Side-chain substitutions in a nanobody against a DUF433 protein

An aspartate at the end of a helix marked the site studied here on a DUF433 domain-containing protein from Cyanobacteriota. Three parts of the starting nanobody converged on it: a stretch of backbone, an arginine and a tyrosine ring. All structures were predicted, and every binding outcome was computed from their interfaces rather than measured.

Target sequence: MGLVLKQEKPPLHADETGAVRVGQTRVLLETVVRAFQDGAPPEAIVQSYATLSLSDVYNAIGYYLRHRDAVETYLTQREQLAEAVEQRLDSVQSNLSSIRSRLLAQQNQ

Starting nanobody: QLQLVESGGGLVQAGGSMRLSCAASRNIKKLIMGWHRQAPGKQRELVAKIYKTKPYYADSVKGRFTISRDNTKNTVYLQMNSLKVEDTAVYYCAANRKGIPIRYWGQGTQVTVSS

Here is the predicted structure of the unmutated complex.
């Protein structure tokens, strides 16, 4: 008899925030896919993230290649969310720096 | 694949100016773009980097060098003023996505500052 072919799910899981991670790691799908798109081979990606298995990286890339539109939509949403959070944090830090400067100036009078 | 091509290097007298360019093969809007240099017998060192509009400079070049980017041309620049003999090195363009430690490098361009 020959090789028995099993159906397997991609090694991807969503956490409670909706972020998709690779294998049993906290490495984000966007990390792997964007590195691949930039030209990194799977071996270099695994070398950069010691918790990843090579098979999970190849399978994550394979899933992306079979589902380009869905994954690109997800990646775009993730990047928009990250940019919005970054802008909010920049605004808060700027406000706190301004308040600190006024308080320090008041203290010196 | 992300490819980076430097240009603009050459020979210049001390006190002179030179502008380096780095053309990228894809959009650089969300990348950290940088310049590193390596002098003979020394380790490669960061010179300048820029993320969005926020630049950073090594202390040795602060006030003399300016990094800038043109996202519509996928190009990053290093304006080098008040050049010193110590600035002689091969200059490399580098790029990475924020939060991803995989960095991409250009081929390098030689900058030689003569006294």
């Amino acid at each position: 008899m020959g090789l028995v072919l099993k159906q397997e799910k991609p090694p991807l899981h969503a956490d409670e925030t909706g972020a998709v991670r690779v294998g049993q790691t906290r490495v984000l799908l966007e990390t792997v896919v964007r590195a691949f798109q930039d030209g990194a081979p799977p071996e270099a990606i695994v070398q950069s993230y010691a918790t990843l298995s090579l098979s999970d990286v190849y399978n994550a890339i394979g899933y992306y290649l079979r589902h380009r539109d869905a994954v690109e939509t997800y990646l775009t949403q993730r990047e928009q969310l990250a940019e919005a959070v970054e802008q909010r944090l920049d605004s808060v830090q700027s406000n706190l720096s301004s308040i600190r400067s006024r308080l320090l100036a008041q203290q010196n009078q | 694949q992300l490819q980076l091509v430097e240009s603009g290097g050459g020979l210049v007298q001390a006190g002179g100016s030179m502008r380096l360019s780095c053309a990228a093969s894809r959009n650089i809007k969300k990348l950290i773009m940088g310049w590193h240099r390596q002098a003979p017998g020394k380790q490669r060192e960061l010179v300048a980097k820029i993320y969005k509009t926020k630049p950073y400079y090594a202390d040795s070049v602060k006030g003399r060098f300016t990094i800038s980017r043109d996202n519509t041309k996928n190009t990053v620049y290093l304006q080098m003023n008040s050049l010193k003999v110590e600035d002689t090195a091969v200059y490399y363009c580098a790029a990475n996505r924020k939060g991803i430690p995989i960095r991409y490098w250009g081929q390098g361009t030689q900058v030689t500052v003569s006294s």

Residues were numbered sequentially along each chain, without an antibody numbering scheme. The aspartate, target D38, formed a backbone hydrogen bond with binder L2 and a salt bridge with binder R97, and lay against binder Y104. Nearby, the nanobody's third binding loop, CDR3, covered target T31, A40, I45, S48 and Y49. Lysines from all three loops paired with an acidic stretch comprising target E79, E83, E86 and D90. Each variant was made from the best design so far, called the template, and compared with it.

The first substitution, P101K, replaced a CDR3 proline that rested on target Y49. According to the prediction, this variant bound far better than the starting design, and it became the template. K101 lay against target S48 and Y49 and made a backbone hydrogen bond to the latter, while binder Y51 gained a hydrogen bond to target E86. Proline restricts the backbone and lacks an amide hydrogen, so its removal may have let the loop settle into a better hydrogen-bonding position.

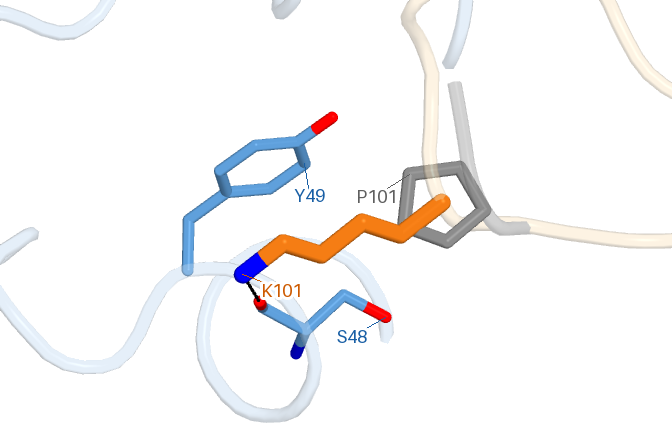
P101K, with the old side chain in gray, the new one in orange and target S48 and Y49 in blue. Here and below, any dashes link polar atoms that lie close in one sampled model; only those that persist from model to model count as bonds in the text.

I100L exchanged a CDR3 isoleucine that touched target T31 for its isomer. Following this substitution, the nanobody was predicted to bind more weakly, and I100 was kept. Leucine reached target A35 as well as T31, so lost contact did not explain the result. Isoleucine branches closer to the backbone, which may have suited the shape of the loop better.

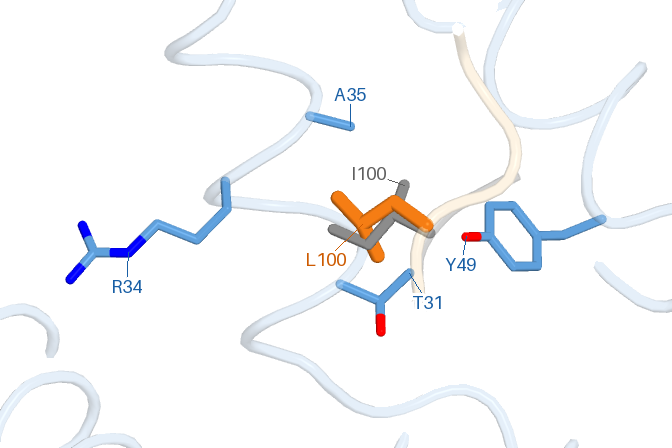
I100L beside target T31, R34, A35 and Y49.

Y104Q removed the CDR3 ring that lay against target D38. Were it adopted, the target would be expected to be held more weakly, so the tyrosine stayed. Glutamine touched target D38 and G39 and hydrogen-bonded to the glycine's backbone, but the whole nanobody shifted. Binder Q1 left target G39, and the backbone bond from binder L2 moved from target D38 to Q37. The ring probably helped to keep the two proteins in register.

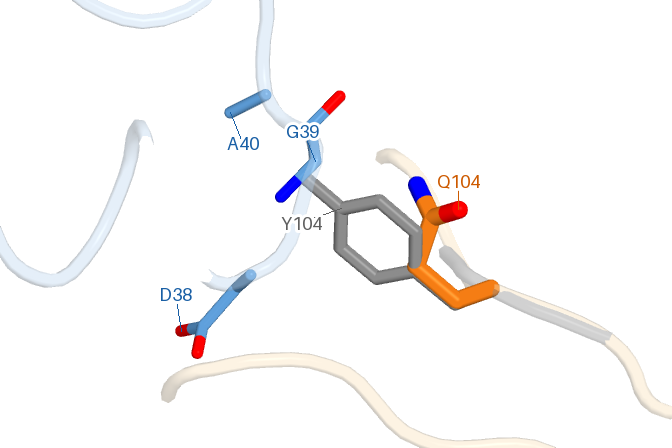
Y104Q near target D38, G39 and A40, with the old binder laid onto the new pose.

P55A altered a CDR2 proline that had no lasting contact with the target. The computed hold was neither tighter nor looser, and the template was unchanged. Alanine also stayed clear of the target, and the proline's rigidity appeared to matter little here.

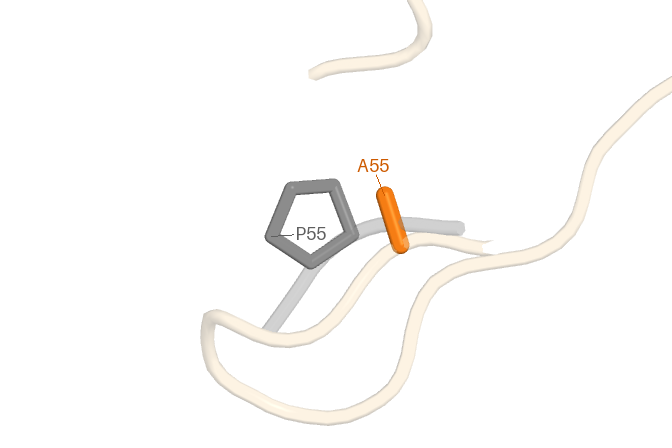
P55A, with no target residue close enough to draw.

I100Q put a polar side chain in place of the isoleucine on target T31. In the model, this variant performed worse than the template and was set aside. Glutamine still touched the same threonine. Together with the leucine result, this suggested that the position favored the particular branched, nonpolar shape of isoleucine.

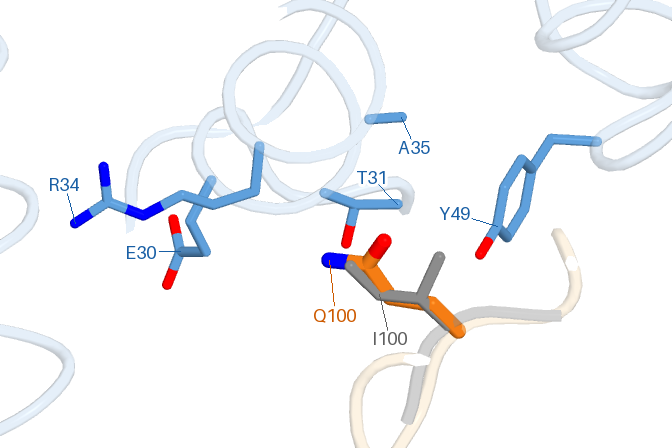
I100Q among target E30, T31, R34, A35 and Y49.

N96Q added a methylene group to a CDR3 residue that made no steady contact with the target. The prediction had this variant binding better, and it became the template. Q96 did not engage the target either, but binder Y104 now reached target A40. Binder R97 moved away from the like charge of target R34, and binder K30 lost its salt bridge to target E79. The benefit was presumably indirect, perhaps a small adjustment of the loop around the longer side chain.

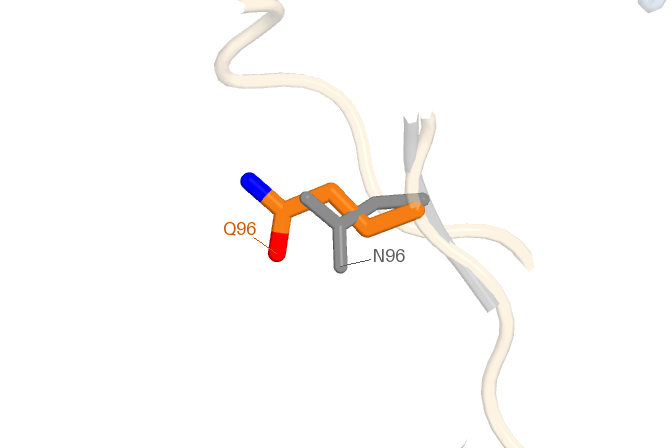
N96Q, with no target residue near enough to show.

L31F placed an aromatic ring in CDR1, where leucine had found no consistent partner on the target. After this substitution, the nanobody was predicted to bind more strongly, and F31 was carried forward. The ring packed against target D38, binder K101 gained a backbone hydrogen bond to target S48, and binder R97 again lay near target R34. The larger side chain probably filled space beside the aspartate that leucine had left open.

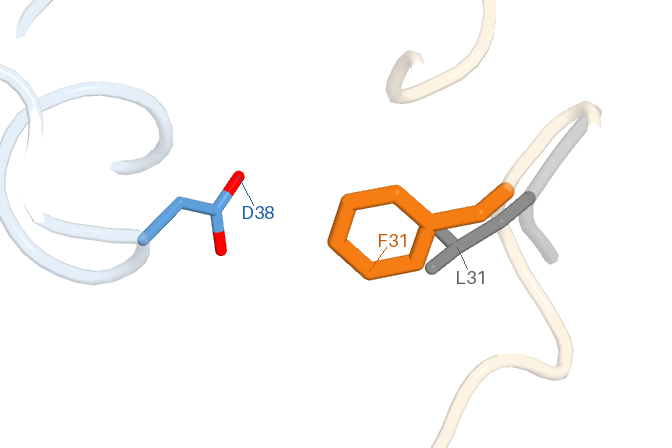
L31F next to target D38.

I32V trimmed the neighboring CDR1 residue, which lacked any stable contact with the target. With it in place, the target would be held about equally tightly by prediction, so the template stood. Valine made no contact of its own, and binder I102 lost touch with target S48 at no evident cost.

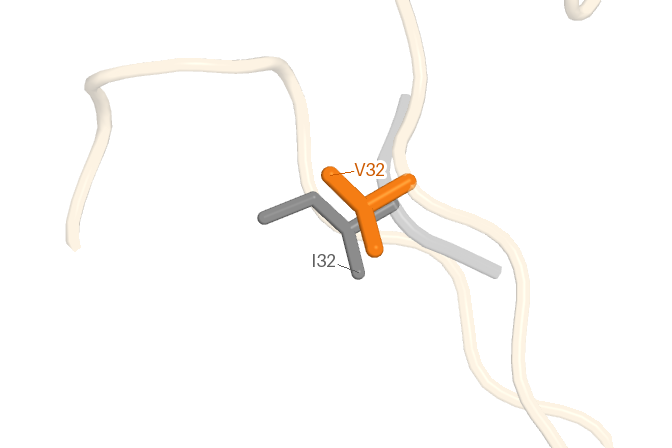
I32V, with no target residue within drawing range.

K30Y replaced a CDR1 lysine whose salt bridge to target E79 was present again in the model of the current template. The predicted effect on the hold was negligible, and K30 remained. Tyrosine lay along target E79 and E83 and hydrogen-bonded to the latter. New salt bridges joined binder K29 to target E83 and binder R26 to target D38, while binder I102 left target S48. These gains and losses may have roughly cancelled.

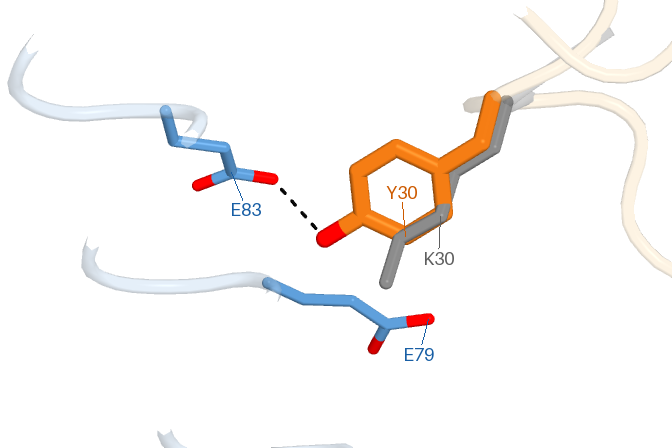
K30Y alongside target E79 and E83.

R103M removed a positive charge from a CDR3 position with no regular target contact. The variant performed on par with the template in the calculation and was not retained. Methionine also found no partner, and binder K101 and I102 lost their respective hydrogen bond and packing with target S48. Neither the charge nor those contacts seemed essential.

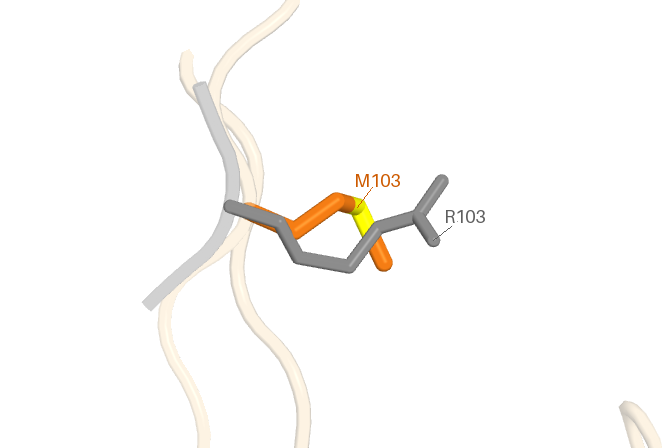
R103M, with no target residue close enough to appear.

R97K exchanged one basic side chain for another in CDR3, where arginine bridged to target D38 and lay against target R34 despite their like charges. According to the prediction, the variant bound far worse than the template, and R97 was kept. Lysine preserved the salt bridge but lost the contact with target R34, and the bond from binder K101 to target S48 disappeared. New salt bridges from binder R26 and K52 to target D38 and D90, respectively, did not compensate. The flat guanidinium group of arginine can stack on another arginine while pairing with a carboxylate, a double role that lysine probably could not fill.

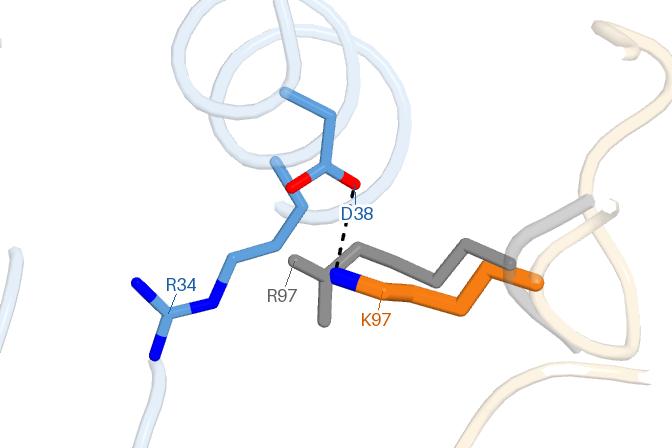
R97K with target R34 and D38.

K30N put a short, neutral amide in place of the lysine paired with target E79. Following this change, modelled binding was about as strong as before, and the template stayed. Asparagine made no steady contact, and binder I102 again parted from target S48. Since lysine, tyrosine and asparagine all served similarly, the salt bridge probably contributed little.

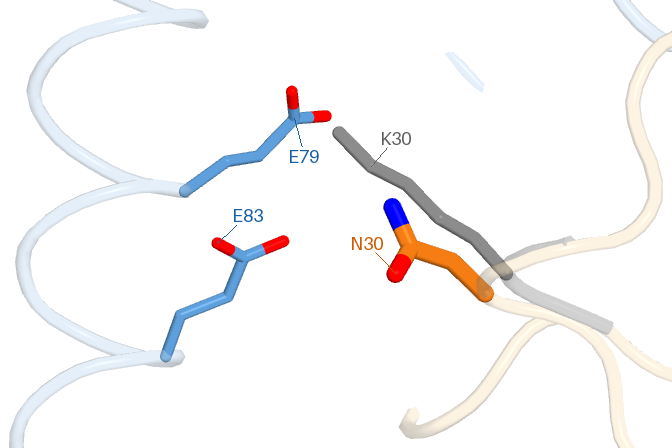
K30N near target E79 and E83.

Y56D introduced an acid at a CDR2 position that did not engage the target. Had it been adopted, the expected hold would have been much the same, and Y56 was left in place. The aspartate likewise made no contact, and was presumably too far from the target's acidic stretch to be repelled.

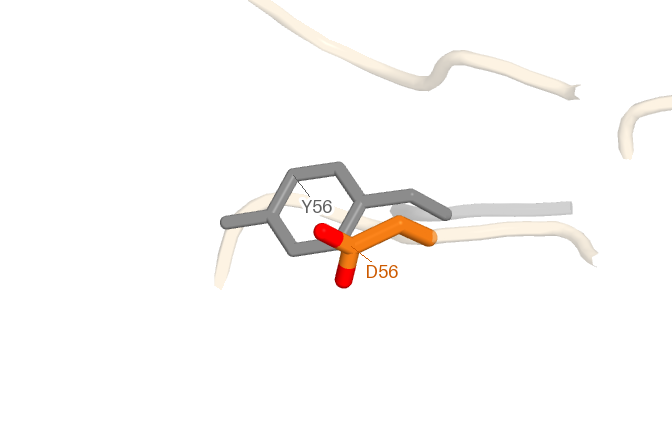
Y56D, with no target residue near enough to draw.

I102Y enlarged the CDR3 side chain that sat among target A40, I45 and S48. The computed hold became far looser, and the substitution was dropped. Tyrosine touched target A40 and A44 but no longer I45 or S48. Binder K101 traded its hydrogen bond to target S48 for simple packing, and added contacts from binder R26 and R97 to target D38 did not make up the difference. The ring was probably too large for the small nonpolar recess that isoleucine occupied.

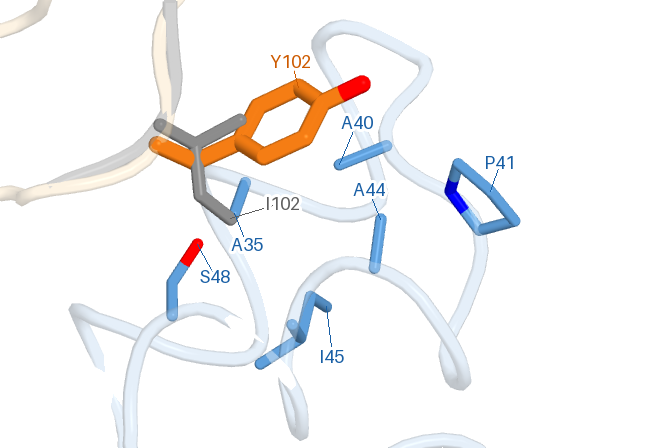
I102Y among target A35, A40, P41, A44, I45 and S48.

Y104R replaced the tyrosine that, in this template, rested on target D38 and A40 and hydrogen-bonded to the backbone of target A35. The variant was predicted to perform worse than the template, so Y104 stayed. Arginine bonded to the backbone of target D38 and touched G39, but formed no salt bridge, and binder K101 lost its bond to target S48. As with glutamine, a flexible polar chain apparently could not reproduce the fit of the ring.

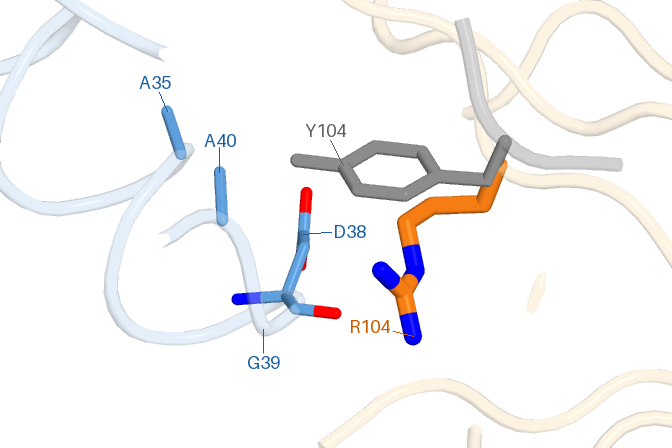
Y104R beside target A35, D38, G39 and A40.

R26S shortened a CDR1 arginine that hydrogen-bonded to the backbone of target Q37. By prediction, the variant bound much as the template did, and it was not carried forward. Serine did not reach the target, and binder I102 slipped off target S48. The arginine's hydrogen bond seemed dispensable, perhaps because water could take its place.

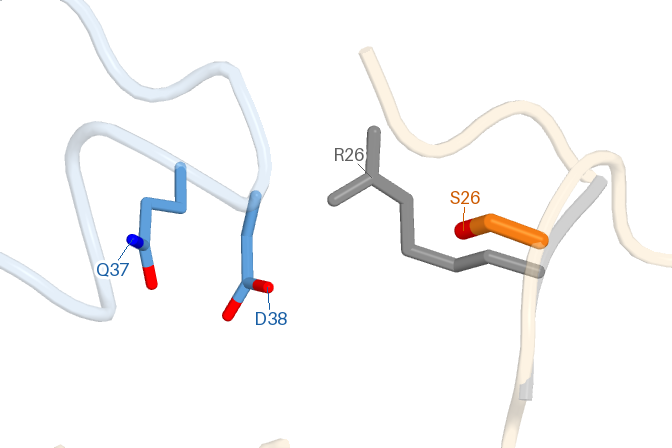
R26S near target Q37 and D38.

Q96E swapped the CDR3 glutamine, still without a target partner, for an acid of similar size. Afterward the nanobody was computed to bind about as strongly as before, and Q96 was retained. Glutamate made no steady contact, and binder I102 lost its contact with target S48. The earlier gain over asparagine therefore seemed more likely to reflect side-chain length than the amide group.

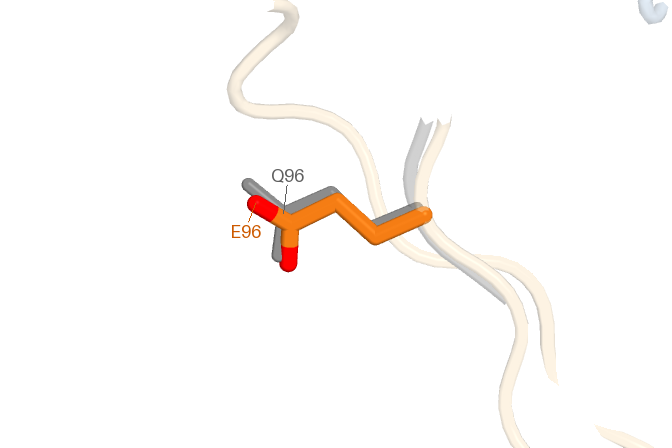
Q96E, with no target residue close enough to show.

The best design of the series was L31F/N96Q/P101K, which was predicted to bind far better than the starting nanobody and had a confidently modelled interface.

Final sequence: QLQLVESGGGLVQAGGSMRLSCAASRNIKKFIMGWHRQAPGKQRELVAKIYKTKPYYADSVKGRFTISRDNTKNTVYLQMNSLKVEDTAVYYCAAQRKGIKIRYWGQGTQVTVSS

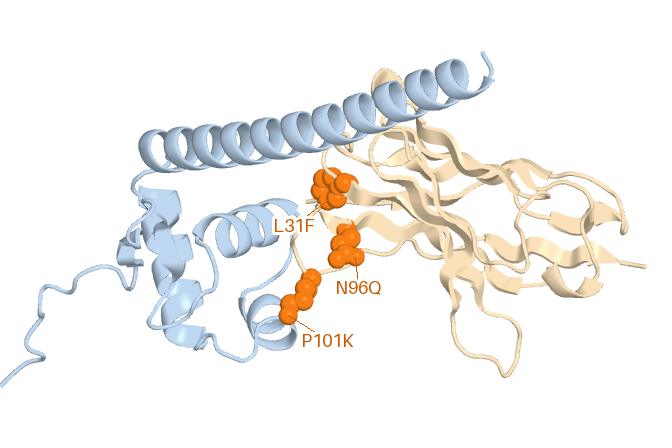
The final complex, with the target in pale blue, the binder in pale orange and the L31F/N96Q/P101K side chains as orange spheres.

Taken together, the predictions favored a binder that surrounded target D38 and fitted CDR3 closely to the adjoining surface. Around the aspartate, they preferred arginine at binder position 97 to pair with it while lying on target R34, with tyrosine at binder position 104 and phenylalanine at 31 packed alongside. They favored isoleucine at binder positions 100 and 102, the former on target T31 and the latter against target A40 and I45. Within the same loop, lysine was much preferred to proline at 101, probably for its backbone, and glutamine or glutamate suited 96.

The predictions tolerated the substitutions tried at binder positions 26, 30, 32, 55, 56 and 103, while the salt bridges from binder K52 to target E83 and E86 went untested. They argued most strongly against lysine at binder position 97 and a bulky ring at 102, and also against losing the ring at 104 or reshaping the isoleucine at 100. At the center of this site, preserving charge or hydrophobicity was not enough to maintain predicted binding when the shape of the side chain changed.